# An Antibody Fv Against an SB Domain: A Worked Example

The target is an SB domain-containing protein from Pentapetalae.

Target sequence: MLSEQIGEVANAIKKMSQNQLDVAELYKEVMEIEGFDEATLAHAFDYLVDKERVAKAFIVKSVKLKKLWLEDFLNRRESGY

Starting design, heavy chain (H:) and light chain (L:), each numbered sequentially from 1: VH: QVQLVQSGAEVKKPGSSVKVSCKASGGTRNYYDISWVRQAPGQGLEWMGWISLLSGKNNYAQKFQGRVIITADESSNTAYMELNSLKSEDTAVYYCAKSYWYYDSSSGYYYYTPFDIWGQGTMVTVSS VL: DIVLTQTPLSLPVSLGDQASISCRSSQSLLRSNGNTYLHWYLQKPGQSPKLLIYKVSNRFSGVPDRFSGSGSGTDFTLKISRVEAEDLGVYFCSQLGKKHATTFGAGTKLELK

This is the structural model for those sequences.
Amino acid sequence: MLSEQIGEVANAIKKMSQNQLDVAELYKEVMEIEGFDEATLAHAFDYLVDKERVAKAFIVKSVKLKKLWLEDFLNRRESGY
Amino acid sequence: QVQLVQSGAEVKKPGSSVKVSCKASGGTRNYYDISWVRQAPGQGLEWMGWISLLSGKNNYAQKFQGRVIITADESSNTAYMELNSLKSEDTAVYYCAKSYWYYDSSSGYYYYTPFDIWGQGTMVTVSS
Amino acid sequence: DIVLTQTPLSLPVSLGDQASISCRSSQSLLRSNGNTYLHWYLQKPGQSPKLLIYKVSNRFSGVPDRFSGSGSGTDFTLKISRVEAEDLGVYFCSQLGKKHATTFGAGTKLELK
């Protein structure tokens, strides 16, 4: 029936959306991190939004592990040395 | 605003050790790196090493390798500097100082900030 | 290893004088990112050092505009356009090296004649 086919399509769309990166959630999770300046957090967010698998892993990290990730991110990006 | 408060003055005998504390307070839960810098009477400034208050990653000046141990306690936001096998030449004021990573959006580069905040200093006297 | 050489080691002045302090590096401090991590600190008698100038020419917050920094490569200068009593003390240049290692110059004592 037509209503059943619509339900199947809606379920498929829901499953696809459950696997997509939630950019609004990523932004919130990054920008709420304490101990780093806003410019640093904004730059890390821009990096993460372009790296979907890394961003998904970041979102599920504990607050401490997110901070350690940021410290490592900064260390790897030190230039001129 | 962040303040760095150090432990009090110490008098030590040659061959012993000293452990000086540096507590970061007065700010939000900001994570910083703490460097240790000493100054012998009438002398200039000498960098000893640094530690991350977040990760505990550290590095020491070559001169102090094997004698200095720099540690951190994240829960109390405190760094420690321990100097072993003390000699009279180790008589100095020991400072802690704060640094952190800064992103410069105009250049697109990160840099390690200068020491914008210093502790009050801890006099360590090594005498027989 | 980078050595910073400050001249003069002692600079006697009268209040209102212009003062000029030199810091010379044994190697260029220009990084590949175009920045130079050469900083200046003032240590007043009995006090901890305080940051004055960062990255050659940038005044730290609260530092009066009579302080200016300049230079590039290996040669750097701190100038005070009109010395005030609160400016007396020892001035140190510093640089940031590998693995965040810091090197200081020997210091320049700004003192009254």

Structures and verdicts alike in this document come from computed predictions of the interface, not from measured binding.

## The heavy-chain tyrosines and the light chain's first loop

Step 1 combined four heavy-chain mutations, H:Y31R in the first loop and H:Y100H, H:Y103R and H:Y110A in the third. Together they were predicted to be harmful, so the template, meaning the best design so far, remained the starting design. In it, H:Y31 packed on target G35 and K67 and hydrogen-bonded to K67, H:Y103 lay against A39 and H43, and H:Y110 packed on H43, L74 and R77 with a hydrogen bond to H43. H:Y100 had no lasting contact. The variant's own pose was too uncertain to read. A likely reason is that the set removed aromatic surface and placed new positive charge near K67, though the four effects cannot be separated.

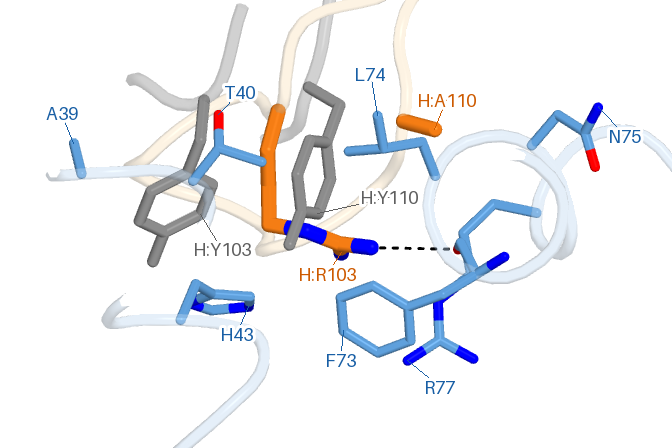
H:Y110A and H:Y103R beside target residues A39, H43, L74 and R77, with the old side chains in gray, the new ones in orange and the target in blue. Throughout, dashed lines are the polar contacts of just the one model drawn; the text goes by what most predictions agree on, which may be fewer bonds.

Step 2 paired H:Y100I with L:R31D, the latter in the light chain's first loop. This pair, too, was predicted to be harmful and was not kept. H:Y100 again had no steady partner to lose, whereas L:R31 packed on G80 and Y81 near the target's C-terminal end. The model of the variant was not reliable enough to show new contacts. Aspartate is shorter than arginine and reverses its charge, so it probably covers G80 and Y81 less well, but the pair was not split.

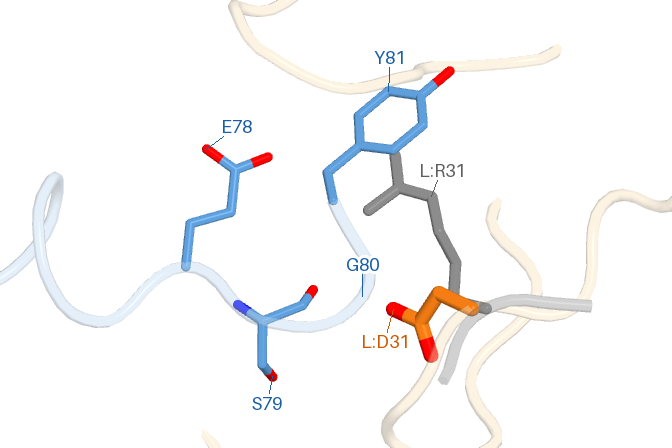
L:R31D, laid onto the earlier design's pose, near target residues G80 and Y81.

Step 3 brought together H:N30T and H:Y31H in the first loop, H:L54K in the second and H:Y110L in the third. The prediction was harmful, and the template stood. H:N30 had packed on G35, and H:L54 on K64, K67, L68 and E71; the tyrosines had the contacts described in step 1. No trustworthy pose emerged for the variant. Leucine can fill space at position 110 but cannot replace tyrosine's hydrogen bond to H43, which may have contributed. Four simultaneous changes leave the blame undivided.

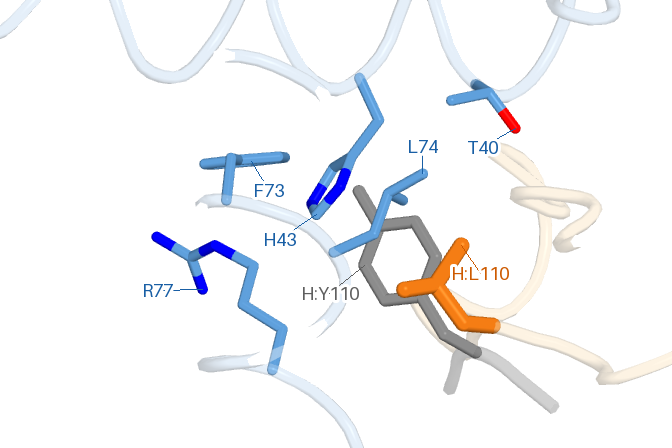
H:Y110L, laid onto the earlier design's pose, near target residues H43, L74 and R77.

## The N75–E78 corner and the K64–E71 helix

Step 4 joined H:Y32H, in the first heavy loop, to L:H100R, in the third light loop. The pair was predicted to be helpful and became the new template. Position 32 had no steady target contact before or after. At light position 100, histidine had only grazed E78, while arginine formed a salt bridge with E78 and a hydrogen bond to N75. H:W101 gave up its packing on N75. Opposite charges meeting at E78 offer a plausible reason for the gain, although H:Y32H was never tested apart.

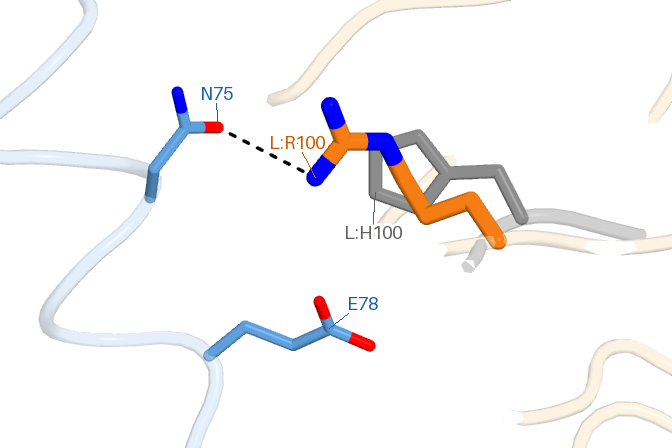
L:H100R near target residues N75 and E78.

Step 5 tested H:L54K by itself, and the result was predicted to be strongly harmful. The template kept its leucine. That side chain rested on K64, K67, L68 and E71, a mostly helical patch where its greasy surface could cover L68 and the carbon-rich stretches of the lysines. The variant gave no dependable pose. Since the mutation stood alone, the loss belongs to it: lysine probably suffers from sitting beside two target lysines, despite the presence of E71.

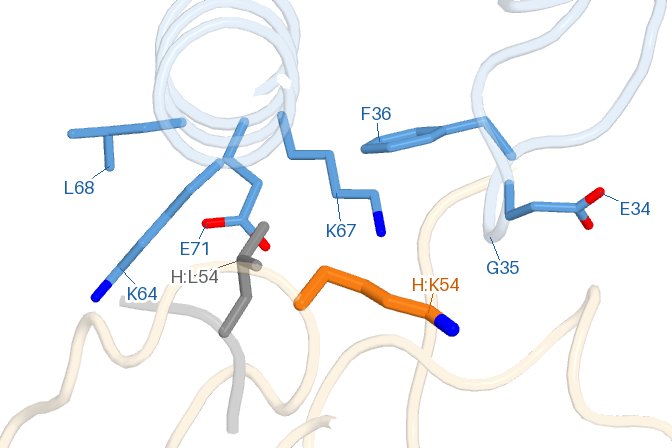
H:L54K near target residues K64, K67, L68 and E71.

Step 6 replaced a large aromatic residue of the third heavy loop through H:W101P, a mutation predicted to be helpful and carried forward. Directly, the exchange looked like a loss: tryptophan had packed on L74 and E78 and hydrogen-bonded to N75, while proline kept only the packing on L74. Elsewhere, H:H32 gained a hydrogen bond to the backbone of G35 and packing on F36, and H:Y109 packed on S79, while H:Y31 left F36. Perhaps the smaller residue let the surrounding loops settle better, but the contacts at position 101 do not themselves explain the gain.

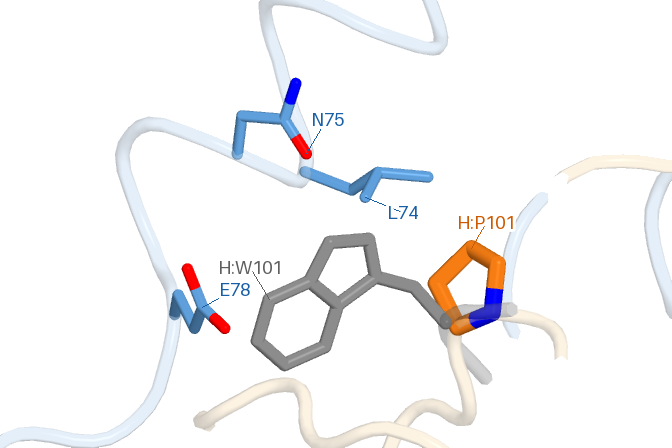
H:W101P near target residues L74, N75 and E78.

## Light position 37 and the G35–K67 contacts

Step 7 made the small change L:Y37F, which removes one hydroxyl group from the first light loop. It was predicted to be helpful, and phenylalanine entered the template. Neither residue touched the target steadily. The visible differences lay across the interface, where H:Y31 regained packing on G35 and a hydrogen bond to K67 and added a backbone-to-backbone hydrogen bond with G35. In exchange, H:H32 lost its contacts with G35 and F36. How a change at light position 37 would cause this is not clear from the model.

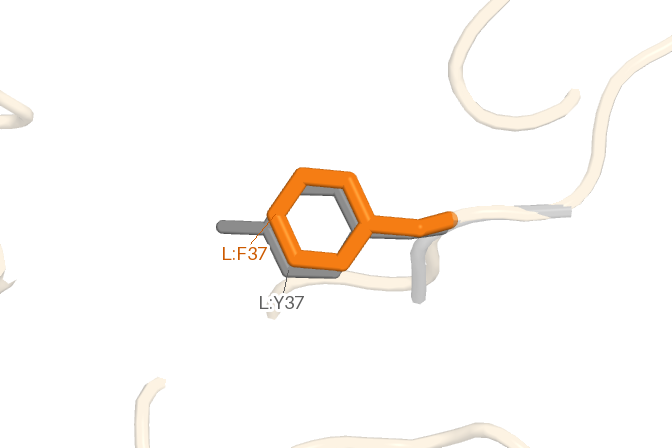
L:Y37F in the first light loop, with no target residue close enough to be drawn.

Step 8 introduced a negative charge with H:N30D, alone. The prediction was harmful, and asparagine stayed in the template. The side chain had only brushed G35 and F36, and aspartate brushed G35 alone. Further away, H:Y103 gained a hydrogen bond to H43 but lost its packing on A39. Such faint local contact, with a mixed change elsewhere, gives no firm reason for the result.

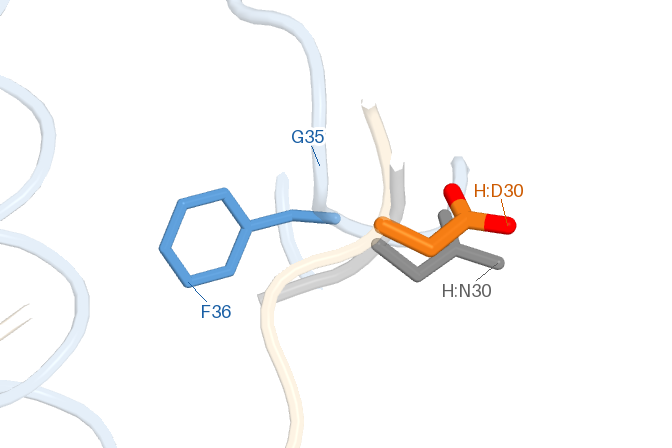
H:N30D near target residues G35 and F36.

Step 9 returned to the second heavy loop with H:L54F, another single mutation. It was predicted to be harmful and was set aside. Phenylalanine packed on G35, F36 and K67, but it gave up leucine's contacts with K64, L68 and E71. Hydrogen bonds to G35 from the backbones of H:R29 and H:Y31 vanished, as did the one from H:Y31 to K67. The likeliest reason is size: the bulkier ring took a different place and crowded the neighbouring loop.

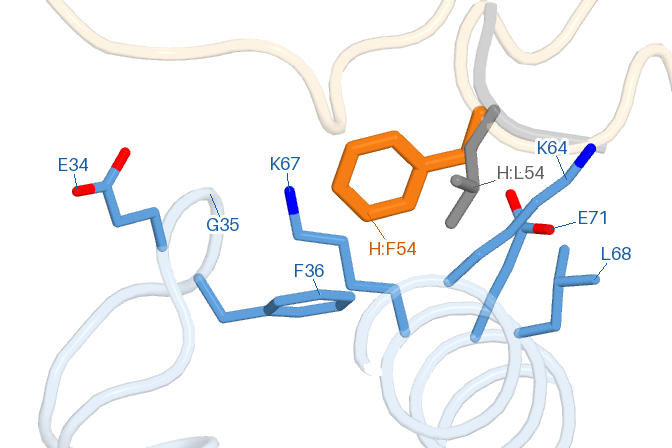
H:L54F near target residues G35, F36, K64, K67, L68 and E71.

## The target's C-terminal end and the D37 region

Step 10 coupled H:Y111T, in the third heavy loop, with L:K98I, in the third light loop. The pair was predicted to be strongly harmful, leaving the template unchanged. Tyrosine 111 had packed on S79, which threonine hardly reached. L:I98 still packed on Y81, as lysine had, but Y81 lost hydrogen bonds from L:R31 and from the backbone of L:G97. H:Y103 exchanged its packing on A39 for a backbone hydrogen bond to T40. The weaker hold on S79 and Y81 may account for the drop, with no way to divide it between the two mutations.

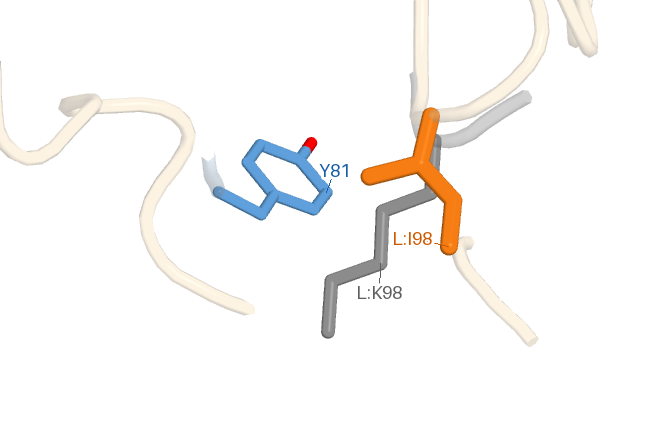
L:K98I near target residue Y81.

Step 11 took H:Y102N together with L:R100Q, and the outcome was predicted to be strongly harmful. Neither mutation was kept. At heavy position 102, asparagine did gain something, forming hydrogen bonds to D37 and T40 where tyrosine had barely met D37. At light position 100, glutamine lost both the salt bridge with E78 and the hydrogen bond to N75. H:R29 and H:Y31 also lost backbone hydrogen bonds with G35. A neutral side chain cannot restore the charge pairing at E78, which is a reasonable, though not isolated, explanation.

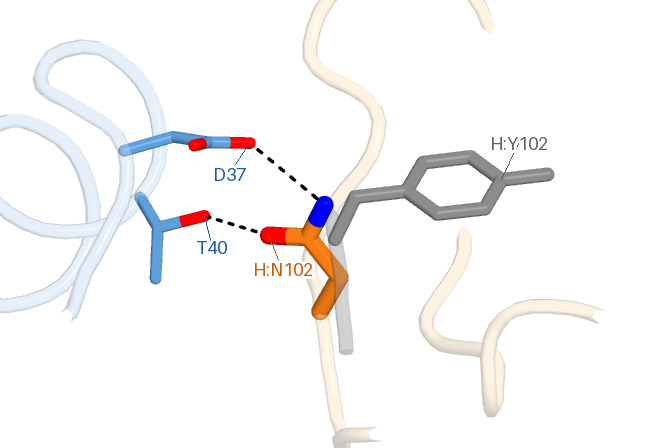
H:Y102N near target residues D37 and T40.

Step 12 assembled H:N30D, H:Y100K, H:Y102K and L:N33D. The combination was predicted to be helpful and became the template. H:D30 still only grazed G35, H:K100 had no steady contact and H:K102 lightly touched D37. The clearest direct change was L:D33, which hydrogen-bonded to S79 where asparagine had made no steady contact. L:R31 also reached the backbone of S79, and H:Y109 and H:Y112 gained packing on E78 and L74 respectively, while H:Y111 lost S79 and L:R100 lost its bond to N75. The new polar contacts at S79 may have helped. H:N30D had been predicted to be harmful alone, so its part here remains unknown.

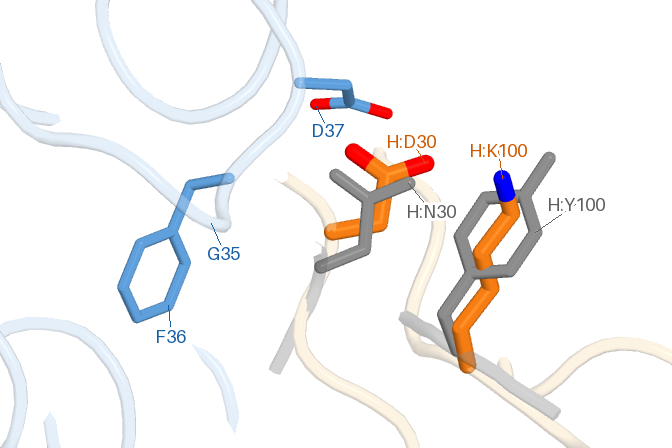
H:N30D and H:Y100K near target residues G35, F36 and D37.

## The L74–N75–E78 surface and its surroundings

Step 13 set H:L53I, in the second heavy loop, beside H:Y112L, in the third. The prediction was harmful, and the template was retained. Position 53 had no steady contact with either residue. Tyrosine 112, by contrast, packed on L74 and E78 and hydrogen-bonded to N75, all of which leucine lost. L:R100 regained a bond to N75, but L:R31 and L:S32 lost hydrogen bonds to Y81 and the backbone of G80. Leucine's lack of a hydroxyl and an aromatic ring is a plausible reason.

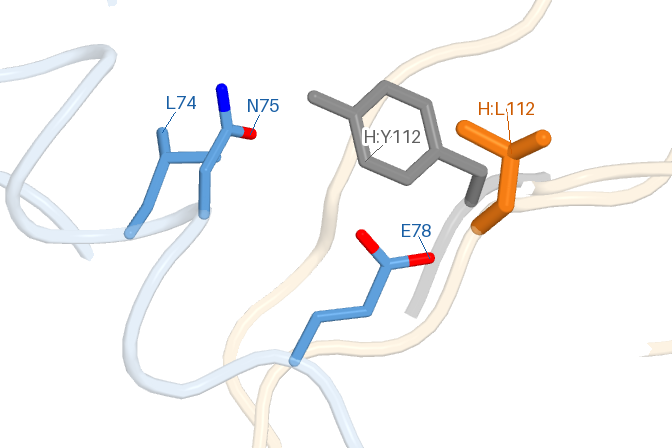
H:Y112L, from the pair with H:L53I, near target residues L74, N75 and E78.

Step 14 kept H:Y112L but paired it with L:A101R in the third light loop. Again the pair was predicted to be harmful and was not adopted. The new arginine found no steady target partner, so its added charge brought no visible benefit. Leucine 112 again lost tyrosine's contacts, L:R100 again bonded to N75, and L:R31 lost its hydrogen bond to Y81.

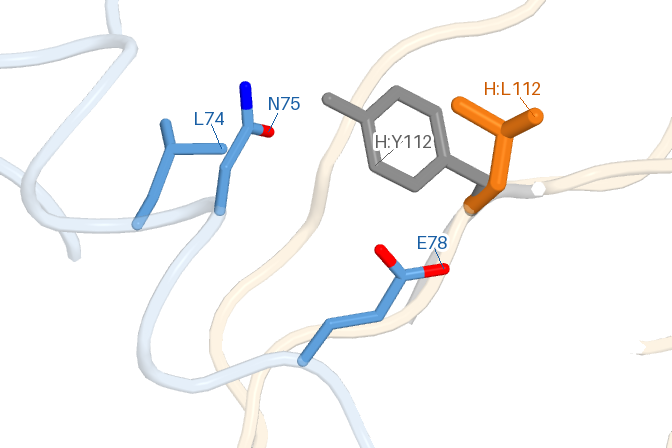
H:Y112L, from the pair with L:A101R, near target residues L74, N75 and E78.

Step 15 altered four positions at once: H:L54F and H:S55P in the second heavy loop, H:Y110I in the third, and L:F37L in the light chain. The set was predicted to be strongly harmful, and the template held. Before the change, H:S55 hydrogen-bonded to E71, L:F37 packed on S79, and H:Y110 packed on T40, H43, F73, L74 and R77 while bonding to H43. The variant's pose could not be trusted. Proline and isoleucine have side chains that cannot form the lost hydrogen bonds, a likely contribution, but the four changes were not separated.

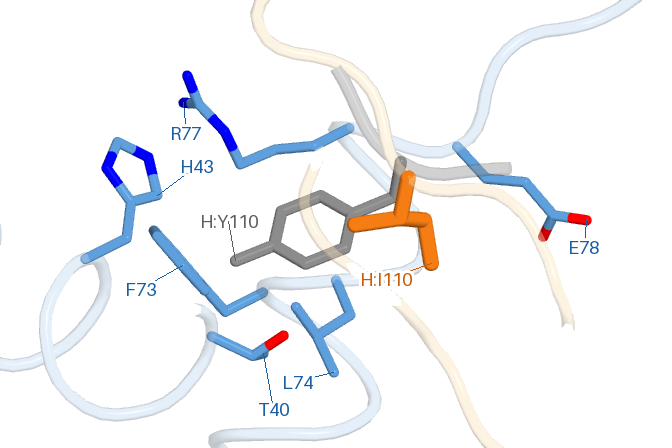
H:Y110I near target residues T40, H43, F73, L74 and R77.

Step 16 combined H:D33L, in the first heavy loop, with H:Y112L. This pair was predicted to be harmless, about level with the template, which was left as it was. Aspartate 33 had sat near E71, like charge facing like charge, and leucine removed that clash. H:Y31 then packed on F36 and E71 and hydrogen-bonded to E71, though it lost its packing on K67. Leucine 112 made no steady contact, and the light chain lost bonds to Y81 and G80. Relief at E71 may have offset the loss at position 112.

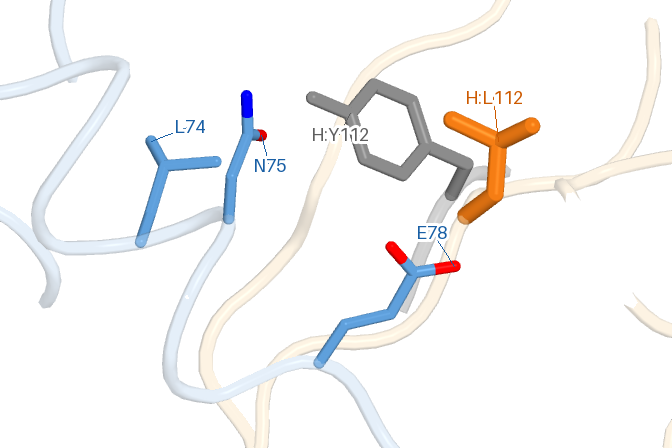
H:Y112L, from the pair with H:D33L, near target residues L74, N75 and E78.

Step 17 examined H:Y112L alone. It was predicted to be harmful, and tyrosine stayed. Leucine only skimmed E78, losing the packing on L74 and the bond to N75. New contacts from H:Y31 to F36 and from L:R100 to N75 did not make up for this in the prediction. With no second mutation involved, the loss can be assigned to position 112, probably because leucine lacks tyrosine's ring and hydroxyl.

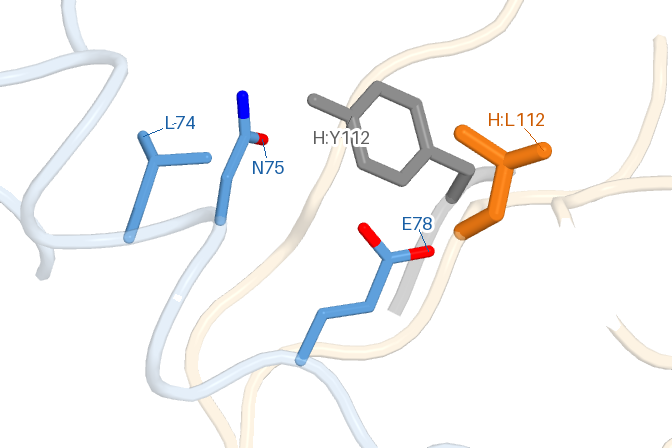
H:Y112L as a single mutation near target residues L74, N75 and E78.

## The complete interface

The best design overall was the template set at step 12, predicted to be far better than the starting design. It carries H:N30D, H:Y32H, H:Y100K, H:W101P, H:Y102K, L:N33D, L:Y37F and L:H100R.

Final design, heavy and light chains: VH: QVQLVQSGAEVKKPGSSVKVSCKASGGTRDYHDISWVRQAPGQGLEWMGWISLLSGKNNYAQKFQGRVIITADESSNTAYMELNSLKSEDTAVYYCAKSKPKYDSSSGYYYYTPFDIWGQGTMVTVSS VL: DIVLTQTPLSLPVSLGDQASISCRSSQSLLRSDGNTFLHWYLQKPGQSPKLLIYKVSNRFSGVPDRFSGSGSGTDFTLKISRVEAEDLGVYFCSQLGKKRATTFGAGTKLELK

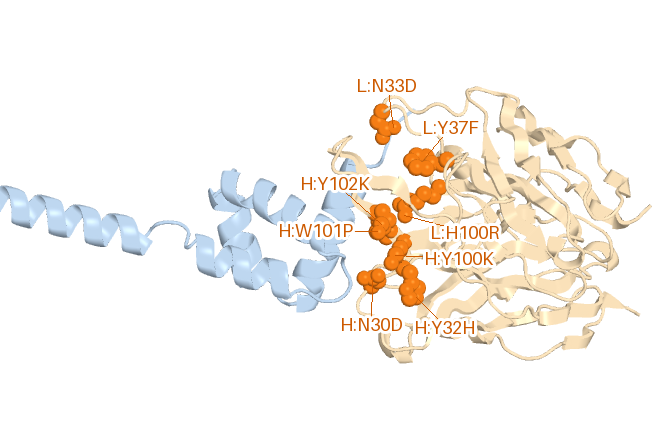
The whole final complex, with the target in pale blue, the binder in pale orange and the side chains that differ from the start as orange spheres.

## What this target wants from a binder

The predictions favor a medium-sized, nonpolar side chain at H:54, over K64, K67, L68 and E71. Leucine suited it; lysine and phenylalanine each failed alone, so added positive charge and extra bulk are both best avoided there.

Over L74, N75 and E78, they favor tyrosine at H:112, which can pack and hydrogen-bond at once. Leucine was unfavorable alone and in two pairs, and came out level only beside H:D33L. That makes H:D33, close to E71, worth testing by itself. Large aromatics are not wanted everywhere, however: proline was preferred to tryptophan at the neighbouring H:101.

At L:100, a positive charge facing E78 is favored. Arginine arrived in a helpful pair, and its loss to glutamine came in a strongly harmful one, so the support is consistent but indirect. At L:37, phenylalanine was preferred to tyrosine, for reasons the contacts leave open.

Other advice is more tentative. Tyrosine at H:110, against H43, L74 and R77, is worth keeping: alanine, leucine and isoleucine all appeared in harmful sets, though never alone. The same caution applies to H:Y31 near G35 and K67, H:Y103 near A39 and H43, and H:S55 near E71. Around S79, G80 and Y81, polar light-chain residues such as L:R31 and L:D33 seem well suited, while L:R31D appeared only in a harmful pair. Lysines at H:100 and H:102 were accepted within a helpful group, but their separate value, like that of H:N30D in that setting, is still unknown.